The target is a CRM domain-containing protein from Lactobacillaceae, a member of a family known for binding RNA.

Target sequence: MSSENLNNKQKKWLKAQAHTMRPVVQVGKEGCSPEWLEQLKLAIEKRELLKISVLANAAVDELETKEFLEANSKMQVIQILGHVLTVYCPAKKLANRNFSTQLKQLASTKE

The binder starts as a 79-residue helical miniprotein: SEETKKKFVEVWPAMLKLLKQGDISFEEFKRRLLELLETPEFKKLGFTEEEKRELVEMAREMYERYQKRQEEKRRREQQ

In silico complex, binder last:
């Protein structure tokens, strides 16, 4: 759904869910390529919420990674902490909607 | 469209590389971007004139955000 702006309550809840997660995607010396983005899309469709680690040798920094994702996808970067981005995207498949379903319960009002 | 988005994803890393080449004006950045689209690698993607206009708008937003970050970085280094 293209209208997925998160309110502050929803962002806070997602950050809490992500707190103990380890990064499962890395940005390295090839940066944010089309191939990297396709692999990320597959991963986030299954997970909805994941962390990306920007490696020391990466071709882009954390802010550039965020801008790439926001310009080229519907993913939302909800937090950057050190070299790690926390990224959310609601899944299309109902079976994968572990977080998006619960977000509806947190607020009926959009900001 | 989906095909237009794939073209934009394909060119985005090269756009960023052009942008980071230093102190250039937006008009120079735009000129270099349009020249990039005429290279064999990107010419084969077949950007329409409408798609080029959309890309230039994306480039302007990238440029403005980049300039703001460079300005903020200079302020922090002075403080």
């Amino acid at each position: 759904m293209s209208s997925e702006n998160l309110n502050n309550k929803q962002k806070k809840w997602l950050k809490a869910q992500a707190h103990t997660m380890r990064p499962v995607v890395q940005v390295g010396k090839e940066g944010c390529s089309p191939e990297w983005l396709e692999q990320l899309k597959l991963a986030i469709e299954k997970r909805e919420l994941l962390k990306i680690s920007v490696l020391a040798n990466a071709a882009v920094d954390e802010l550039e990674t965020k801008e790439f994702l926001e310009a080229n996808s519907k993913m939302q970067v909800i937090q950057i902490l050190g070299h790690v981005l926390t990224v959310y995207c609601p899944a299309k498949k109902l079976a994968n909607r572990n977080f998006s379903t619960q977000l509806k319960q947190l607020a009926s009002t959009k900001e | 469209s989906e095909e237009t988005k794939k073209k934009f994803v394909e060119v985005w890393p090269a756009m960023l590389k052009l942008l980071k080449q230093g102190d250039i004006s937006f008009e120079e950045f735009k000129r270099r971007l349009l020249e990039l689209l005429e290279t064999p690698e990107f010419k084969k993607l077949g950007f329409t004139e409408e798609e080029k206009r959309e890309l230039v708008e994306m480039a302007r937003e990238m440029y403005e955000r980049y300039q703001k970050r460079q300005e903020e970085k200079r302020r922090r280094e002075q403080q």

The site on the target is mostly helical, made of P34, L37, L63, E64, E67, F68, A71 and N72, with C32, V60, S73 and K74 in neighbouring loops. The binder meets it with V9, W12, L16 and K20 from helix 1, and R65 and R69 from helix 4. Every structure and every effect on binding here is computed rather than measured. Each candidate is made from the reference, the best design so far, and compared with it.

## Candidate 1: P13Y

With P13Y, predicted affinity falls sharply. Binder P13, in helix 1, only grazes the target's C32, and with tyrosine there the complex cannot be modelled reliably. I infer that the site accommodates a compact proline much more readily than a large aromatic ring.

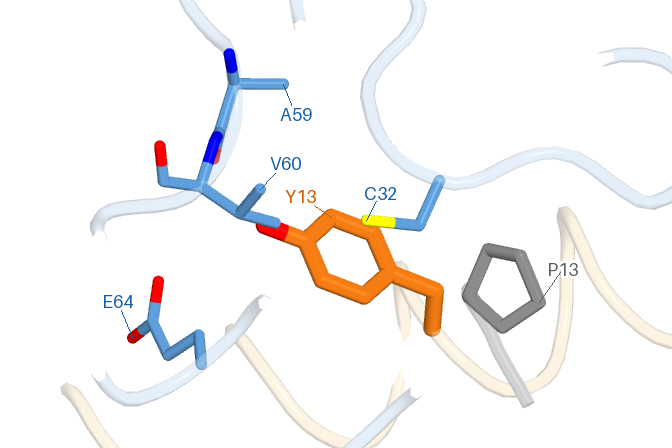
P13Y overlaid on the reference pose near target C32, A59, V60 and E64, with the old side chain gray, the new one orange and target residues blue. These views use one predicted model apiece and draw its polar contacts as dashes; only those that persist from model to model count as bonds in the text.

## Candidate 2: R69T

R69T is predicted to weaken binding. The arginine, in binder helix 4, lies against target L63, whereas threonine hydrogen-bonds to E67. Elsewhere, binder F8 settles against target N72, and salt bridges appear from binder R65 to target E70 and from binder K73 to target D61. These gains evidently do not make up for losing a long, positive side chain beside an acidic surface.

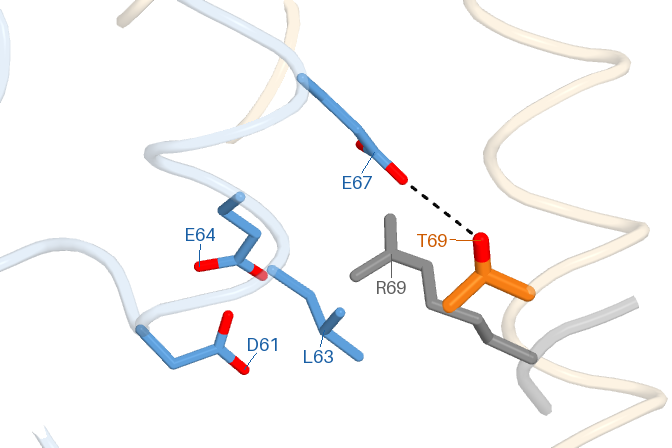
R69T with target D61, L63, E64 and E67.

## Candidate 3: A14K

A14K leaves modelled binding about the same. Neither alanine nor lysine at this helix 1 position makes a lasting contact with the target, so the added charge seems to have no partner. The starting design remains the reference.

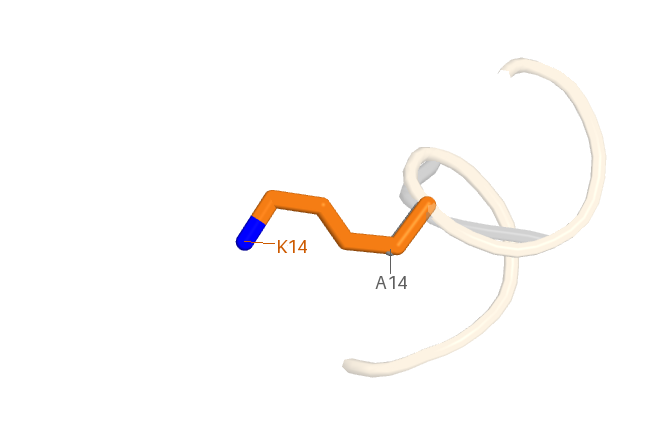
A14K, with no target residue near enough to be drawn.

## Candidate 4: K20L

If K20L is made, the binder is expected to bind far worse. K20, in helix 1, rests against target E64 and forms a salt bridge with it. Leucine can supply hydrocarbon surface but cannot answer a carboxylate, which probably explains why the variant finds no convincing placement.

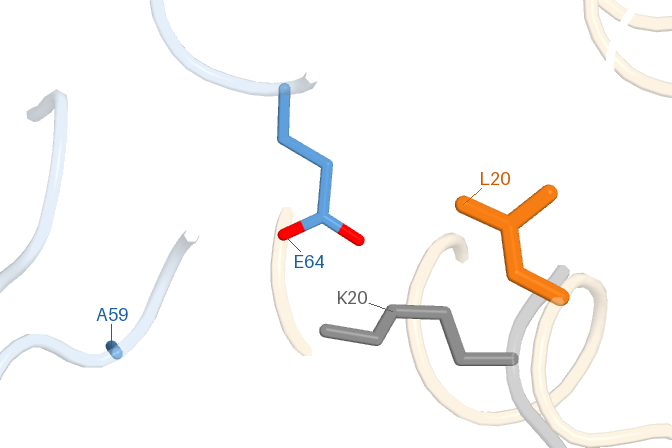
K20L overlaid on the reference pose, with target A59 and E64.

## Candidate 5: R69F

With R69F, computed affinity drops steeply. Since the arginine touches target L63, a hydrophobic ring might seem a reasonable replacement, but no dependable pose emerges. L63 sits among D61, E64 and E67, and a flexible, charged side chain presumably suits those surroundings better than a rigid, apolar one.

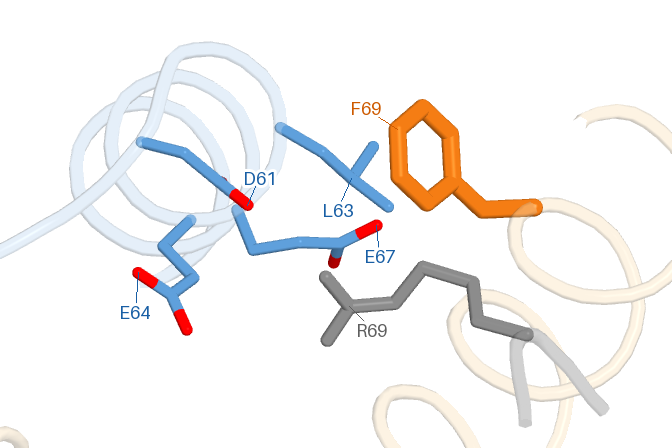
R69F among target D61, L63, E64 and E67.

## Candidate 6: V9S

V9S is predicted to bind less well than the reference. Binder V9, in helix 1, nestles against target P34, L37, F68 and N72, and the serine variant has no well-defined docking. That patch is largely hydrophobic, so a hydroxyl there may lose its water without finding a good partner.

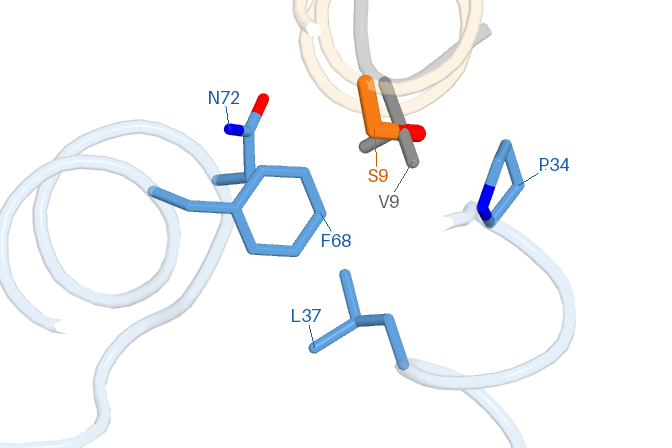
V9S facing target P34, L37, F68 and N72.

## Candidate 7: R69V

R69V greatly worsens predicted affinity. The arginine's contact with target L63 gives way to a complex too uncertain to interpret. Threonine, phenylalanine and valine differ in size and polarity, yet all do worse here, which points to what they share: none has arginine's reach or positive charge.

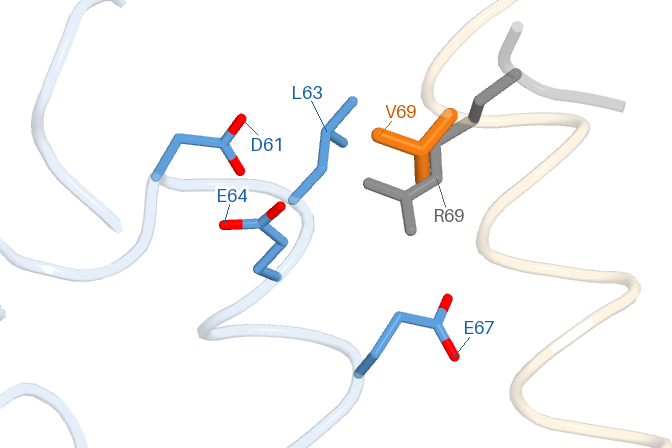
R69V beside target D61, L63, E64 and E67.

## Candidate 8: R65M

R65M is computed to diminish binding. R65, a turn before R69 in binder helix 4, makes a salt bridge to target E67, and the methionine variant cannot be placed with confidence. Methionine keeps much of the length and flexibility, so the missing charge is the likeliest cause.

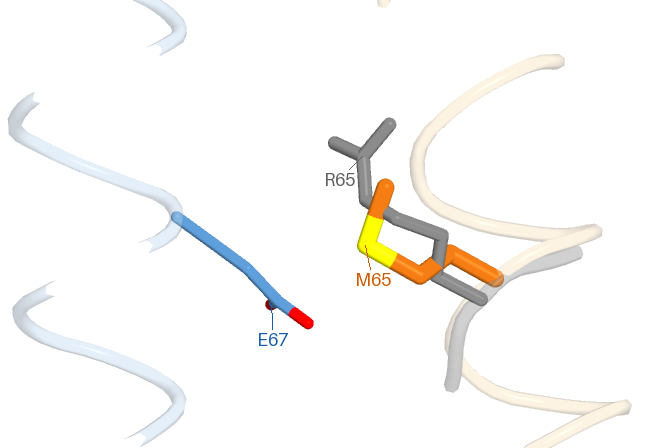
R65M next to target E67.

## Candidate 9: K5M

If K5M is made, the binder is predicted to bind better. The lysine, early in helix 1, has no stable contact, while methionine lies against target N72. An uncharged chain is cheaper to take out of water, which may let it settle on this edge of the site. Binder R69 loses its contact with target L63, so that contact alone is unlikely to explain the arginine's value. K5M is carried forward as the new reference.

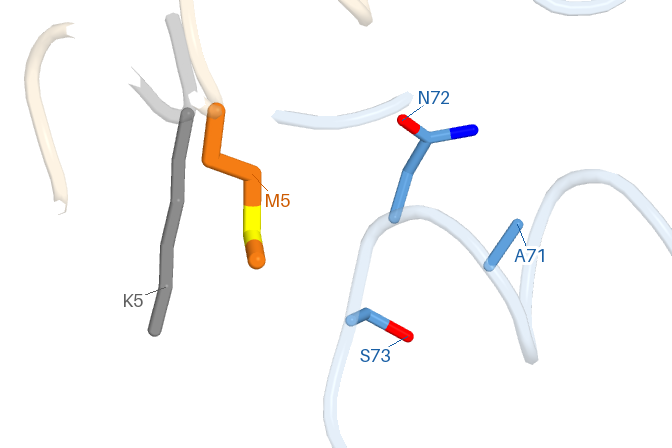
K5M near target A71, N72 and S73.

## Candidate 10: P13Y

With P13Y added to the K5M reference, predicted affinity falls a long way. Again the proline just brushes target C32, and the tyrosine variant gives no trustworthy pose. Methionine two turns earlier does not appear to make the ring any easier to fit.

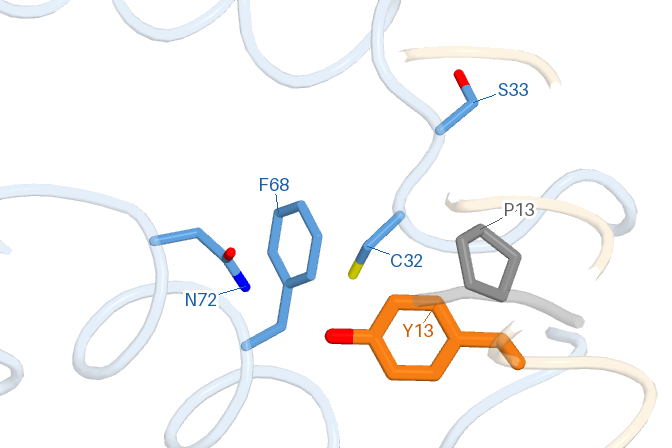
P13Y overlaid on the reference pose, with target C32, S33, F68 and N72.

## Candidate 11: M62V

M62V is modelled as a weaker binder than the reference. M62, in helix 4, has no persistent contact with the target; valine skims E67, and binder W12 gains a contact with target N72. The contacts do not explain the loss. A β-branched residue may make the helix less stable, but that is conjecture.

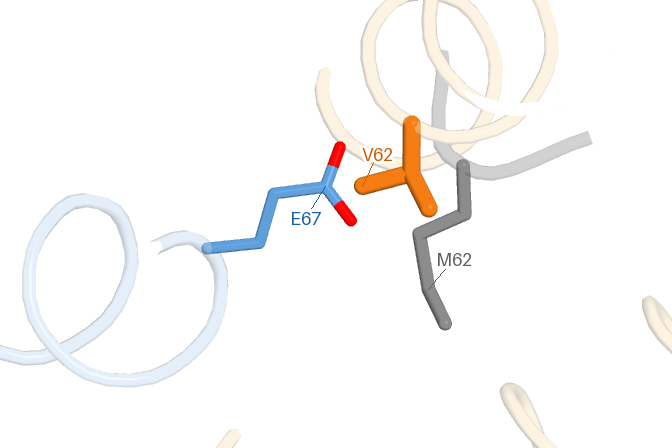
M62V near target E67.

## Candidate 12: K20L

K20L on the K5M background leaves predicted affinity much worse. The reference still has binder K20 lying along target E64 and pairing with its charge, and leucine again leaves the docking unresolved. Seeing this in both backgrounds strengthens the inference that the ion pair anchors this end of helix 1.

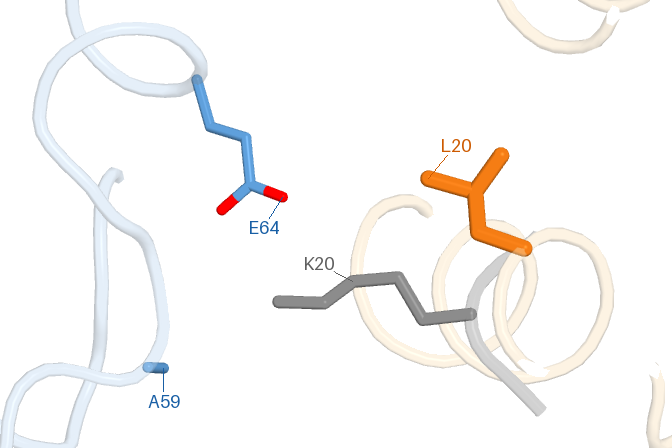
K20L superposed on the reference pose beside target A59 and E64.

## Candidate 13: R65I

R65I is estimated to diminish binding severely. In this reference, binder R65 both leans on target E67 and forms a salt bridge with it; with isoleucine there is no credible pose. As with methionine, the glutamate presumably loses its partner, and the shorter, branched side chain may be a poorer shape as well.

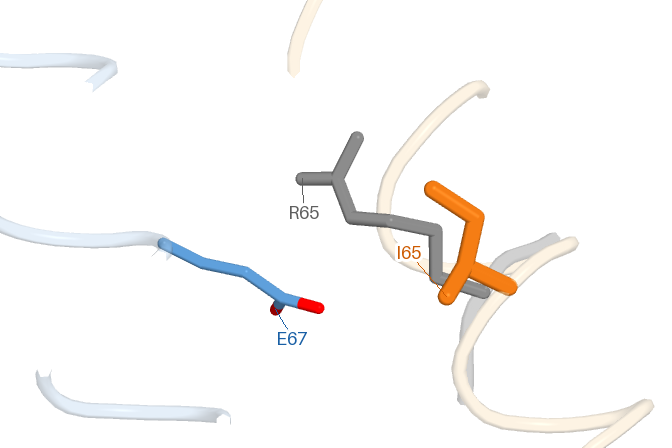
R65I overlaid on the reference pose next to target E67.

## Candidate 14: F8S

If F8S is made, the binder is expected to bind better. The phenylalanine in helix 1 hardly reaches target N72, whereas serine hydrogen-bonds to it. A small hydroxyl is a natural partner for an asparagine amide. Helix 4 also engages more, with binder M58 against target A71 and binder R69 back on target L63, so removing the ring may let the binder seat more closely. The reference becomes K5M/F8S.

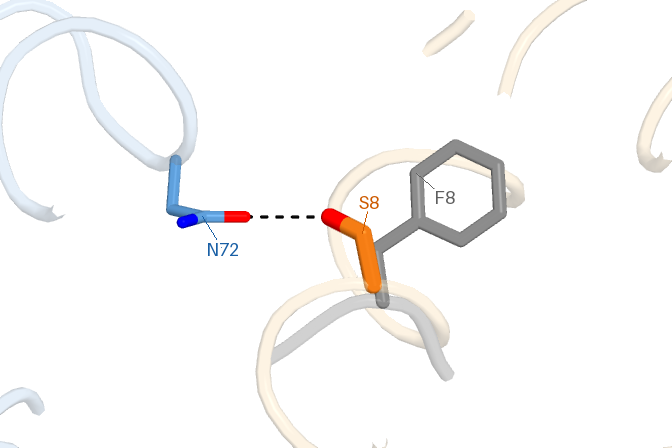
F8S beside target N72.

## Candidate 15: V9A

With V9A, modelled affinity rises. Alanine gives up the valine's contacts with target P34 and L37 but keeps F68 and N72, and its backbone now hydrogen-bonds to N72. Binder M5 also reaches target S73. I read this as helix 1 drawing closer over a smaller side chain. Serine is small too, yet did worse, which suggests the position should stay apolar, although serine was tried before K5M/F8S was in place. V9A joins the reference.

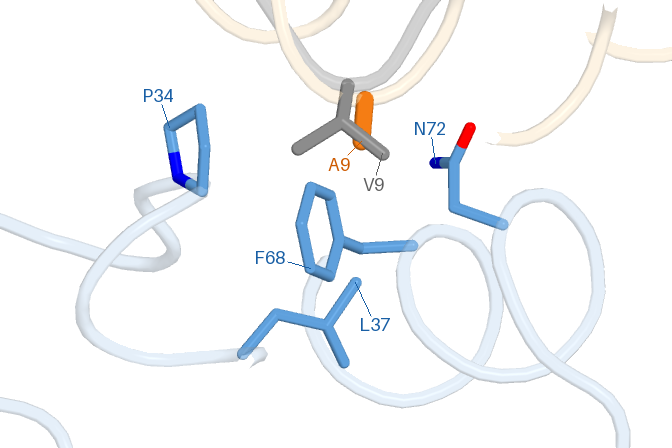
V9A facing target P34, L37, F68 and N72.

## Candidate 16: M5E

M5E is predicted to bind worse than the reference. Glutamate keeps the methionine's contacts with target N72 and S73 and adds a salt bridge to target K41, so the contacts alone do not account for the result. An exposed ion pair may not repay the cost of partly burying a charge. That would fit methionine outdoing both lysine and glutamate here.

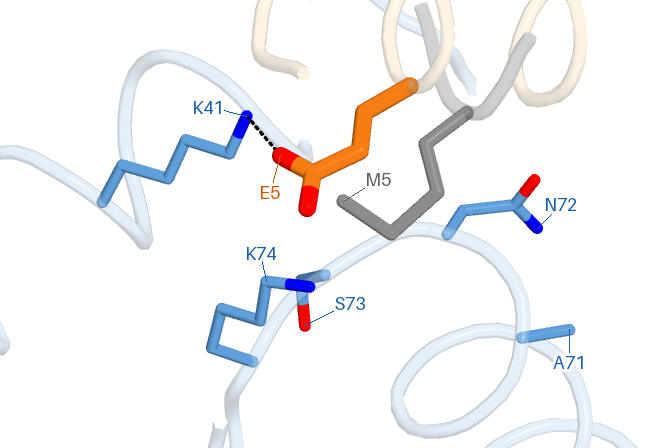
M5E among target K41, A71, N72, S73 and K74.

## Candidate 17: P13Y

P13Y on the K5M/F8S/V9A background worsens predicted affinity greatly. This time the variant can be placed: where proline scarcely meets target C32, tyrosine presses against G31, A59 and V60. More contact is not necessarily a better fit. The ring may hold helix 1 off its preferred seat, or losing proline may reshape the helix, and either would agree with the earlier results here.

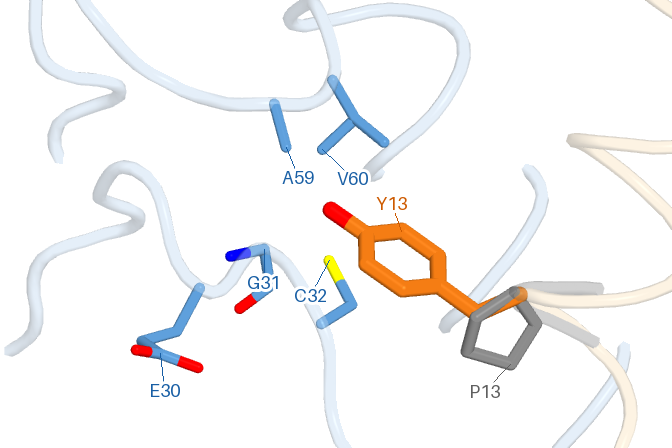
P13Y near target E30, G31, C32, A59 and V60.

## The resulting design

The best design overall is K5M/F8S/V9A: SEETMKKSAEVWPAMLKLLKQGDISFEEFKRRLLELLETPEFKKLGFTEEEKRELVEMAREMYERYQKRQEEKRRREQQ

It is predicted to bind far better than the starting design, and its interface is modelled with confidence. All three substitutions lie early in helix 1 and meet target N72.

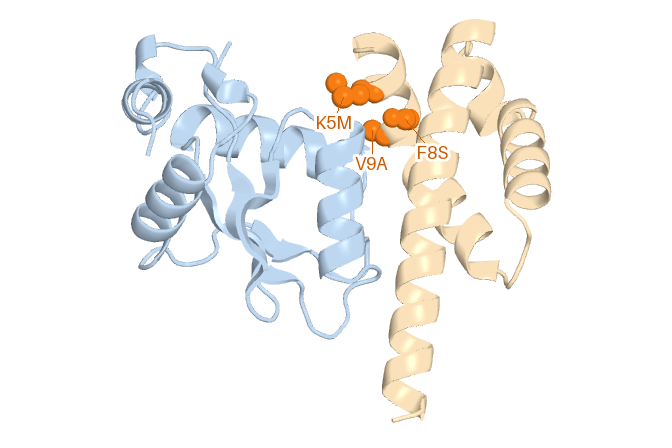
The whole final complex, with the target pale blue, the binder pale orange and the side chains that differ from the start as orange spheres.

## What this target wants

Around target F68 and N72, the predictions favor a close fit from small or flexible side chains on binder helix 1: uncharged methionine at 5, a small hydrogen-bonding serine at 8, and a small apolar alanine at 9. Binder W12 covers target F68, A71 and N72. Further support comes from binder L16 on target E64, M58 on A71, E10 on P34, and E2 paired with K74, though none of these, nor W12, was varied.

Along the target's acidic stretch, the predictions favor long, positive side chains. Binder K20 pairs with target E64, R65 lies against E67, and R69 rests on L63 while forming a salt bridge with E67. Every neutral replacement tried at these positions lowers predicted affinity.

The calculations also argue against tyrosine in place of binder P13, a charge at 5, serine at 9 and valine at 62, while position 14 tolerates either alanine or lysine.